# Designing a nanobody against a Salibacterium phage tail-collar fibre protein

The target is a phage tail-collar fibre protein from Salibacterium, possibly a single domain of it: MAVKKAVTITRRTKSAEASAGVDTLTAIAQVGWGDGGHDSSTGDVNDPDPDGTQAAGEFLVKDIENVTVNGTNAVIEVVLSADEGNGRNISSVALYDEDADPVVFVNFSPKGKDSDTIIEIDLTEEH

The starting nanobody, numbered sequentially rather than by an antibody scheme: QVQLQESGGGLVQAGGSLRLSCKASGITSGILEMTWYRQAPGKERELVALIILSFLTETVDSVKGRFTISRDNVQNTVYLEMNNLKPEDTAVYYCNAWNLLTLEDYWGQGTQVTVSS

Modelled complex:
């Protein structure tokens, strides 16, 4: 299964500005889900566009919710739930910061979504 | 700084199994991708398996069906389950973590896997 990622130009610019003391970076706040990360005829994974503004074929953007604290770590979860995205071949994800600016795009081999499935993204945040 | 510590290597007979672990510690916020690499004597380091966003995995063809990568986000640990091991799997296995916030790669010290015939 092929997986491809690209850090956005917007995020690289914000990181440079933060290093120079011009501004500060904000946290990851939202996840965008899409079905355009693959070529529908071949199934091949498309290269993410670092100049893009959203996940390829984005159909849903969800807020990140803090769910679990265990020791010094928090696990941040975002779920594509049983009633979301059904009938689609999920193949792209975007992470967005608190300014709604794109941070990273991830394209991957399509995953069929139906009401019997959920897809969960977990990120660890150290405290 | 992120520190990575591999464990679980050793000597095993062909056909056997091992489970490698890589525990991340330090400033682990923003680790988006974790990867196992290996390097046999006299060869270049090569990718073995990766995991992105906790659920997106890829393994190279030479180990597909035999090796499985997984991640425990609570313990901040990634695993490489290695089954049906072959002498050509003999190598030092390295863990790598890529951090989205710093845009930097972090490497472990490596763990030796030796598969005898």
């Amino acid at each position: 299964m092929a997986v491809k990622k690209a850090v956005t130009i917007t995020r690289r610019t914000k990181s440079a500005e933060a290093s120079a003391g011009v501004d500060t970076l904000t946290a990851i706040a939202q996840v965008g889900w899409g079905d355009g990360g693959h070529d529908s005829s071949t199934g091949d994974v498309n290269d993410p566009d670092p100049d893009g503004t959203q996940a390829a074929g984005e159909f849903l953007v969800k807020d990140i919710e803090n769910v679990t604290v265990n020791g010094t770590n928090a696990v941040i979860e975002v779920v594509l739930s049983a009633d979301e995205g059904n009938g689609r071949n999920i193949s792209s994800v975007a992470l967005y910061d608190e300014d709604a600016d794109p941070v990273v795009f991830v394209n991957f081999s399509p995953k069929g979504k139906d009401s019997d499935t959920i897809i969960e993204i977990d990120l660890t945040e150290e405290h | 700084q992120v520190q990575l510590q591999e464990s679980g290597g050793g000597l095993v007979q062909a056909g056997g199994s091992l489970r490698l672990s890589c525990k991340a510690s330090g400033i682990t916020s923003g680790i988006l991708e974790m990867t196992w690499y290996r390097q046999a004597p006299g060869k270049e380091r090569e990718l073995v398996a990766l995991i992105i966003l906790s659920f997106l995995t890829e393994t190279v063809d030479s180990v597909k069906g035999r090796f499985t990568i997984s991640r425990d986000n609570v313990q901040n640990t990634v695993y490489l389950e290695m089954n049906n091991l072959k002498p050509e799997d003999t190598a030092v296995y390295y863990c790598n973590a890529w951090n989205l916030l710093t845009l930097e790669d972090y490497w472990g010290q490596g763990t030796q896997v030796t598969v005898s015939s």

All structures and binding outcomes here are computed predictions, not assay results.

## Tyrosine in place of both Glu33 and Leu103

It seems from the prediction that this variant binds far less strongly than the parent sequence. The binder's Glu33, in CDR1, forms a salt bridge with target Lys5, and its Leu103, in CDR3, rests against target Val7. The variant has no reliable docked position. Losing the charge pair or adding bulky rings could be responsible, and both changes are dropped.

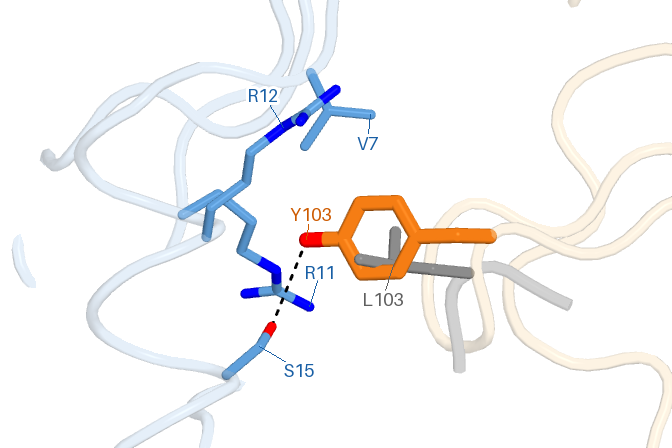
Tyrosine in place of Leu103 near target Val7, Arg11, Arg12 and Ser15, with the old side chain gray, the new one orange and target residues blue. Here and below, any dashes link polar atoms that lie close in one sampled model; some don't hold up in repeat predictions, and the text doesn't count them.

## Aspartate in place of Ser29, leucine in place of Ile52

In silico, affinity improves over the parent sequence. In CDR2, Leu52 keeps isoleucine's contacts with target Val3 and Val106 and adds Lys5, perhaps because its branching suits that surface. In CDR1, Asp29 trades serine's hydrogen bond to the target Glu126 backbone for contact with Glu125, an unpromising meeting of like charges. Binder Leu32 also loses target Val104. Leu52 is the easier benefit to rationalize, but neither change is isolated. Both carry forward.

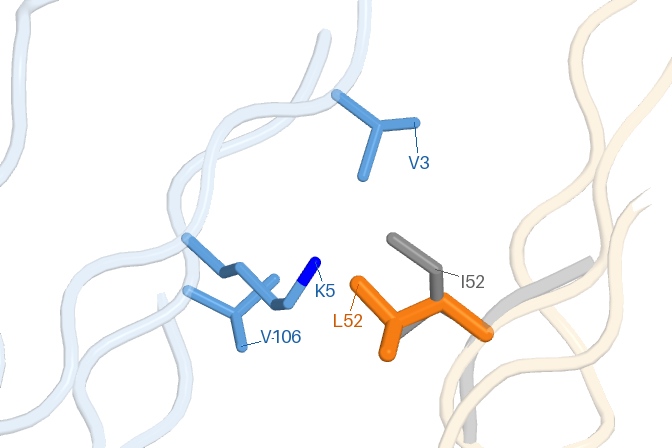
Leucine in place of Ile52, with target Val3, Lys5 and Val106.

## Tyrosine in place of both Leu32 and Leu53

Predicted affinity sinks far below that of the parent sequence, which is retained. Binder Leu32 touches target Leu95, while Leu53 sits against Val93, Val106 and Ile121. The variant yields no dependable pose, so I can only infer that this greasy patch suits leucine better than a larger ring with a hydroxyl.

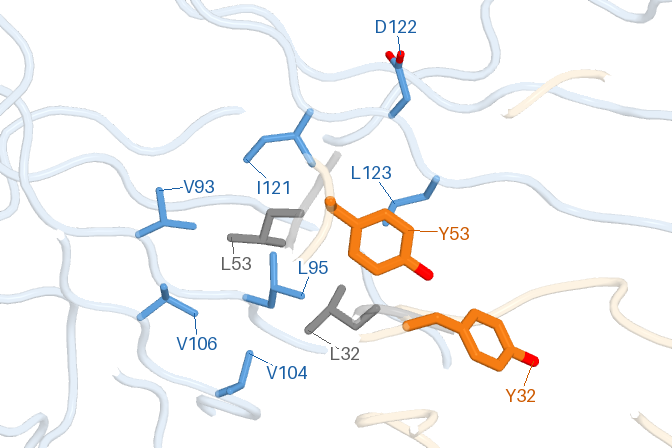
Tyrosine in place of Leu32 and Leu53, overlaid on the parent's pose near target Val93, Leu95, Val106 and Ile121.

## Aspartate in place of Glu33, valine in place of Leu103

This variant is predicted to bind less strongly, and the parent sequence stays. Asp33 keeps the negative charge but only grazes target Lys5, suggesting that the salt bridge needs glutamate's extra carbon. Val103 still meets target Val7 and adds Ser15. The binder's framework gains contacts with target Asn70 and Thr124, apparently without compensating.

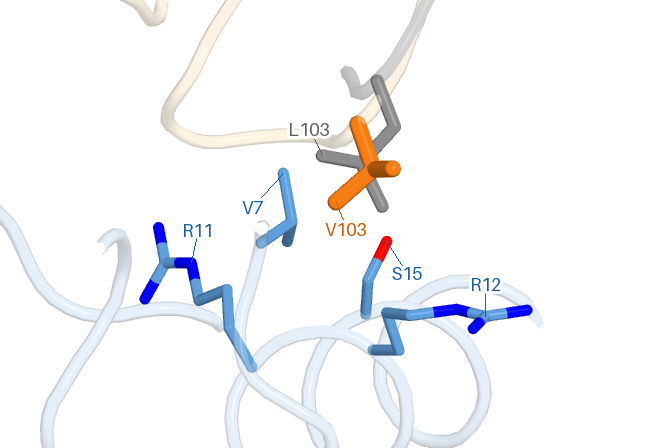
Valine in place of Leu103, with target Val7, Arg11, Arg12 and Ser15.

## Tryptophan in place of Glu58, histidine in place of Trp98, tyrosine in place of Leu101

Against the parent sequence, the predicted outcome is a large loss. Binder Glu58 lies against target Met1 and Ala2 and hydrogen-bonds to the backbone of Ala2 and Val3. Trp98 covers target Lys5 and Val7, while Leu101 only brushes the target. No convincing complex emerges. Removing glutamate's hydrogen-bond acceptors and shrinking the ring at 98 are both plausible costs, and all three changes are discarded.

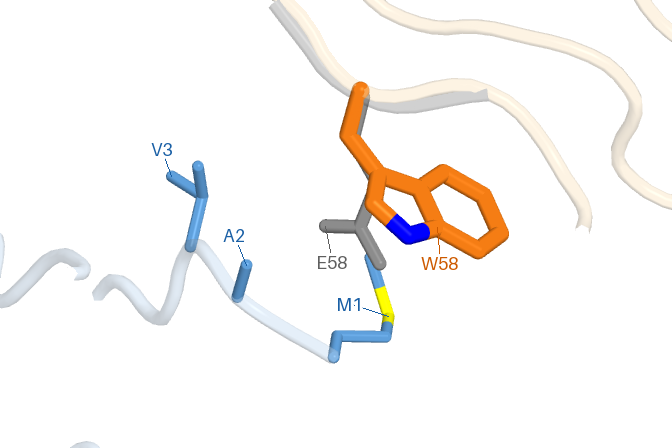
Tryptophan in place of Glu58, overlaid on the parent's pose beside target Met1, Ala2 and Val3.

## Leucine in place of both Ile27 and Gly30

It seems from the prediction that this variant binds more strongly than the parent sequence. Neither original CDR1 residue makes a steady contact. Leu30 now lies against target Leu123 and Glu125, plausibly burying surface that glycine leaves open, while Leu27 just reaches Glu126. Binder Asp29 shifts from target Glu125 to Glu126, and Leu100 loses target Val104. Both leucines carry forward.

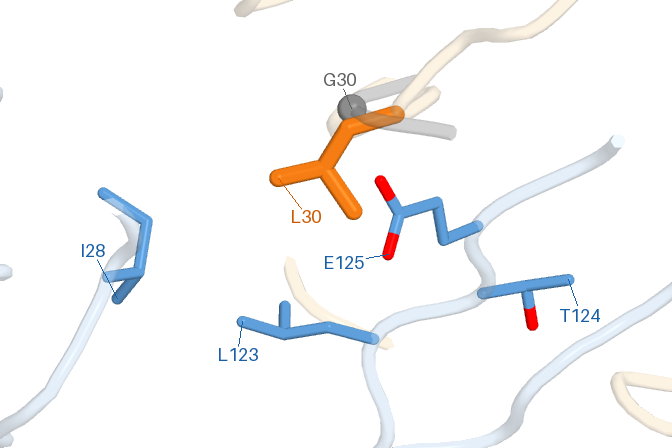
Leucine in place of Gly30, with target Ile28, Leu123, Thr124 and Glu125.

## Valine in place of Ile31, arginine in place of Leu52

In silico, affinity declines sharply, so the parent sequence stands. Binder Ile31 hardly contacts target Thr124, whereas Leu52 engages Val3, Lys5 and Val106. With no trustworthy pose to inspect, I suspect the arginine, which would bring positive charge beside a lysine and two valines.

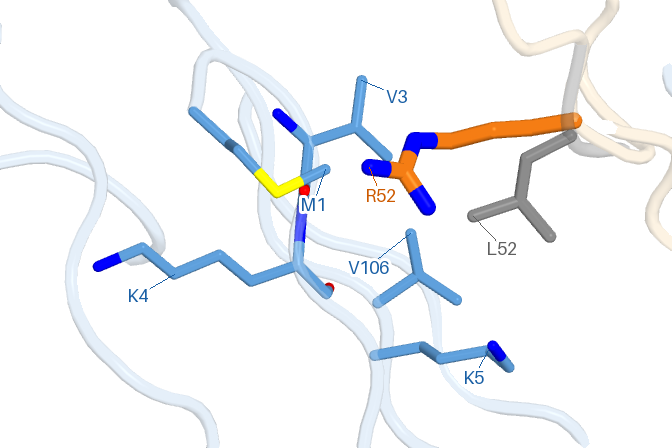
Arginine in place of Leu52, overlaid on the parent's pose near target Val3, Lys5 and Val106.

## Leucine in place of Glu58, tryptophan in place of Leu100

Modelled affinity falls well below that of the parent sequence, and neither change is kept. The variant does not settle into a credible pose. Leucine cannot reproduce Glu58's hydrogen bond to the target Ala2 backbone, and tryptophan may be too large where binder Leu100 meets target Ile28 and Val103.

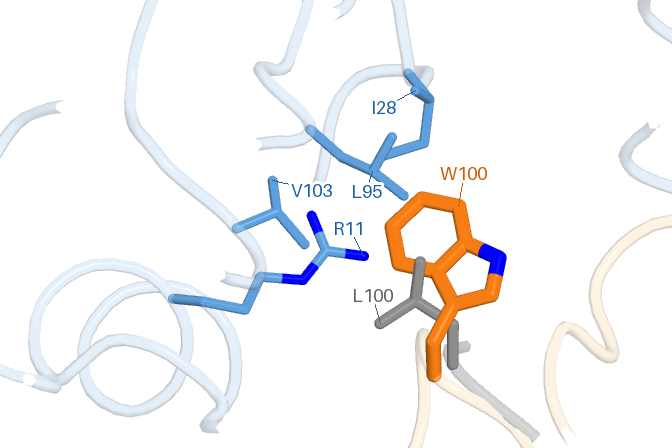
Tryptophan in place of Leu100, overlaid on the parent's pose near target Ile28, Leu95 and Val103.

## Tyrosine in place of Leu30, lysine in place of Leu53

This variant is expected to bind much less strongly and is set aside. Its docking is uncertain. Lysine would put a charge against target Val93, Val106 and Ile121, which is likely costly, and tyrosine might not fit where binder Leu30 meets target Leu123 and Glu125.

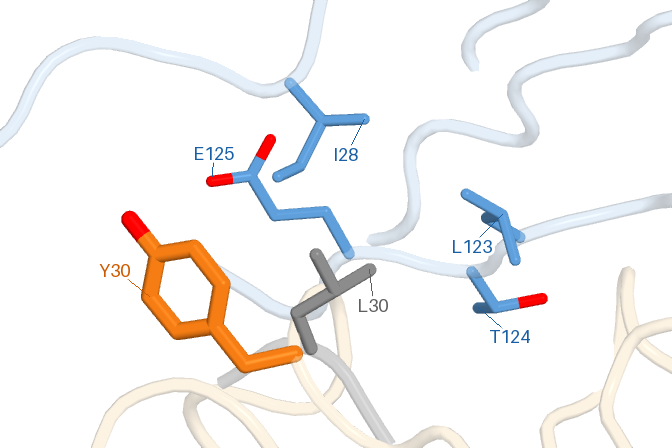
Tyrosine in place of Leu30, overlaid on the parent's pose near target Leu123, Thr124 and Glu125.

## Tyrosine in place of Ile31, valine in place of Leu53, isoleucine in place of Leu103

The computed outcome is a large loss, leaving the parent sequence in place. No reliable binding mode appears. Valine may be too short to fill Leu53's site on the target, though a ring at 31, near target Thr124, or altered branching at 103, against Val7, could also matter.

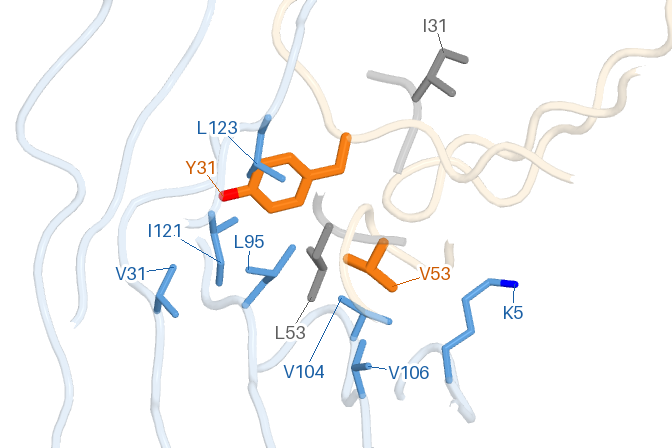
Valine in place of Leu53 and tyrosine in place of Ile31, overlaid on the parent's pose near target Val104, Val106, Ile121 and Leu123.

## Valine in place of Leu100, isoleucine in place of Leu103

This variant seems, by prediction, to bind less strongly than the parent sequence, and is dropped. The shorter Val100 gives up target Ile28 and Val103 for Val104, while Ile103 keeps Val7 and adds Arg12. Binder Asp29 also loses its packing against target Glu126. Hydrophobicity alone may not suffice in CDR3 without leucine's reach and shape.

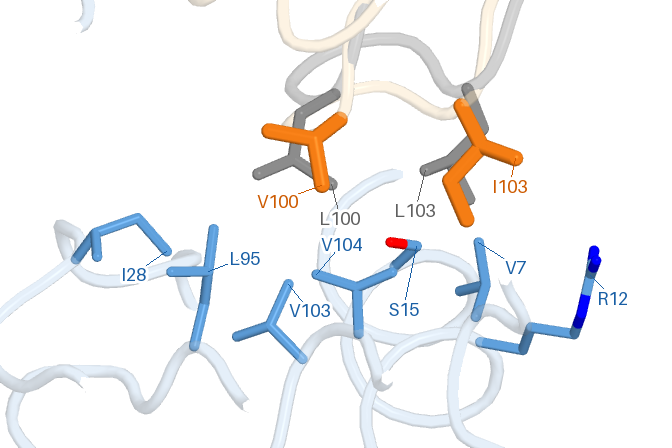
Valine in place of Leu100 and isoleucine in place of Leu103, with target Val7, Arg12, Ile28, Val103 and Val104.

## Aspartate in place of Ser54, valine in place of Leu56

In silico, affinity declines relative to the parent sequence, so neither CDR2 change stays. Asp54 preserves serine's hydrogen bond to the target Asp122 backbone but brings two negative charges together, a likely penalty. Val56 still touches target Val3 and Phe108. Elsewhere, binder Leu52 loses target Val3 and Leu30 gains Ile28.

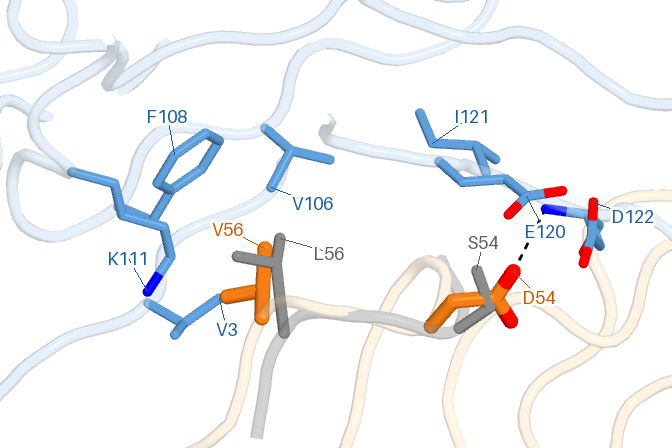
Aspartate in place of Ser54 and valine in place of Leu56, with target Val3, Phe108 and Asp122.

## Glycine in place of both Asp29 and Ser54

Predicted affinity stays about level with the parent sequence, which is retained. Gly29 keeps the backbone-to-backbone hydrogen bond with target Glu126, shedding both packing and charge repulsion. Gly54 loses serine's bond to target Asp122, but binder Ile31 and Leu53 gain backbone bonds to target Thr124 and Asp122, respectively. These effects may roughly cancel.

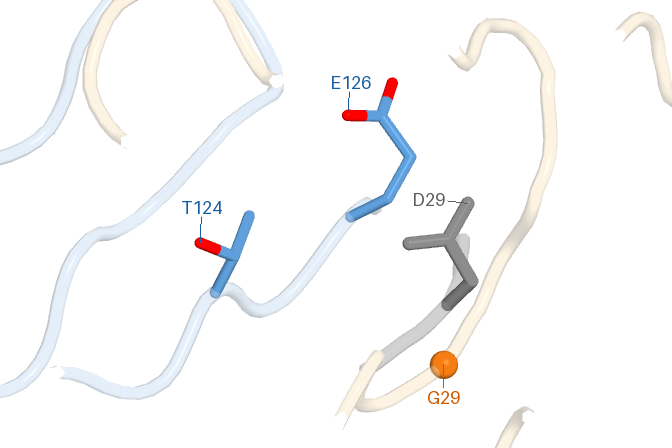
Glycine in place of Asp29, with target Thr124 and Glu126.

## Proline in place of Thr28, arginine in place of Asp29, valine in place of Phe55

This variant is predicted to bind less strongly and is not kept. Arg29 gains a salt bridge with target Glu126, and Pro28, like threonine, makes little contact. However, binder Phe55 spans target Phe108, Lys111, Ile119 and Ile121, of which valine retains only Ile121. Framework Asn73 also loses its hold on target Asp122 and Thr124. The lost contacts plausibly outweigh the new charge pair.

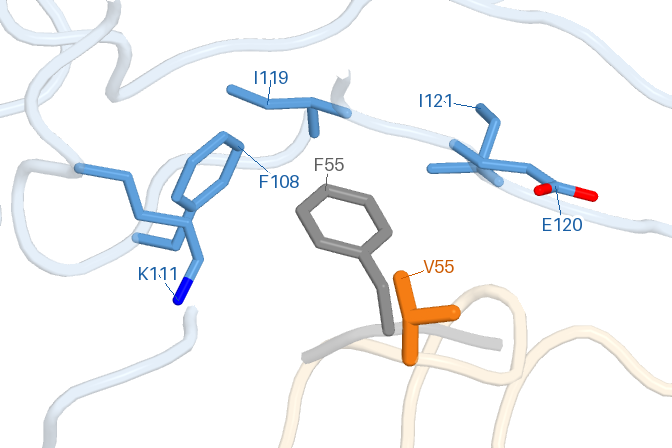
Valine in place of Phe55, with target Phe108, Lys111, Ile119 and Ile121.

## Threonine in place of Ile31, glycine in place of Asn99, lysine in place of Leu101

The predicted outcome is a gain over the parent sequence. Where Leu101 only skims the target, Lys101 forms a salt bridge with Glu125. Thr31 turns a marginal contact with target Thr124 into a backbone-to-backbone hydrogen bond, and binder Leu27 gains a backbone bond to target Glu126, although Asp29 loses its packing there. Position 99 makes no steady contact either way, so contacts cannot explain any effect of glycine. All three changes are kept, with their individual contributions unresolved.

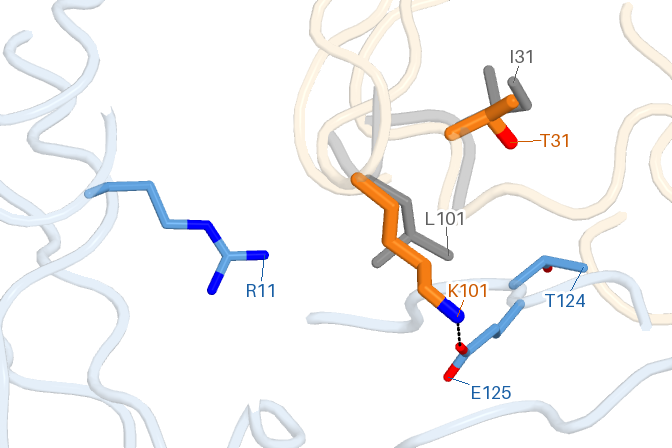
Lysine in place of Leu101 and threonine in place of Ile31, with target Arg11, Thr124 and Glu125.

## What this target wants from a binder

That last variant is the best overall, with a confidently modelled interface and predicted binding far better than the start: QVQLQESGGGLVQAGGSLRLSCKASGLTDLTLEMTWYRQAPGKERELVALILLSFLTETVDSVKGRFTISRDNVQNTVYLEMNNLKPEDTAVYYCNAWGLKTLEDYWGQGTQVTVSS

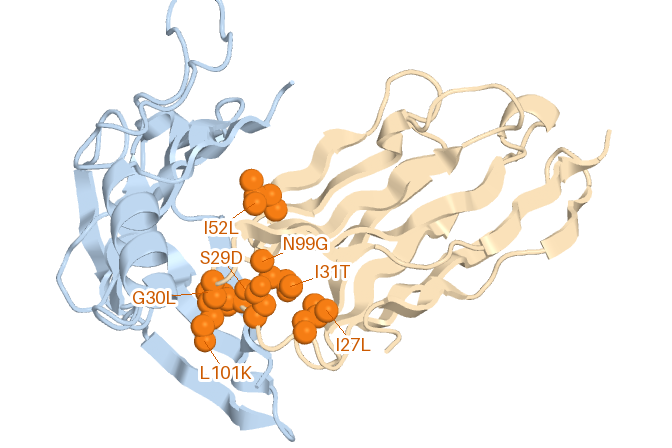
The final complex, with the target pale blue, the binder pale orange and side chains that differ from the start as orange spheres.

The predictions favor a hydrophobic center: binder Leu32, Leu52, Leu53 and Leu56 against the target's nonpolar strand residues, with the broad ring of Phe55 spanning Phe108, Ile119 and Ile121. In CDR3, they favor Trp98 and Leu103 against target Val7, and Leu100 against Ile28 and Val103.

Around that center, the preferred design pairs binder Glu33 with target Lys5 and binder Lys101 with target Glu125. Its Glu58 and small, neutral Ser54 hydrogen-bond to the target backbone. CDR1 follows the target's C-terminal strand through backbone bonds, with Leu30 adding nonpolar contact.

The predictions argue against charges or larger rings in the central leucine sites, shorter side chains at binder positions 33, 55 and 100, and an acid facing target Asp122. Every variant combines changes, so these preferences remain inferences about individual positions.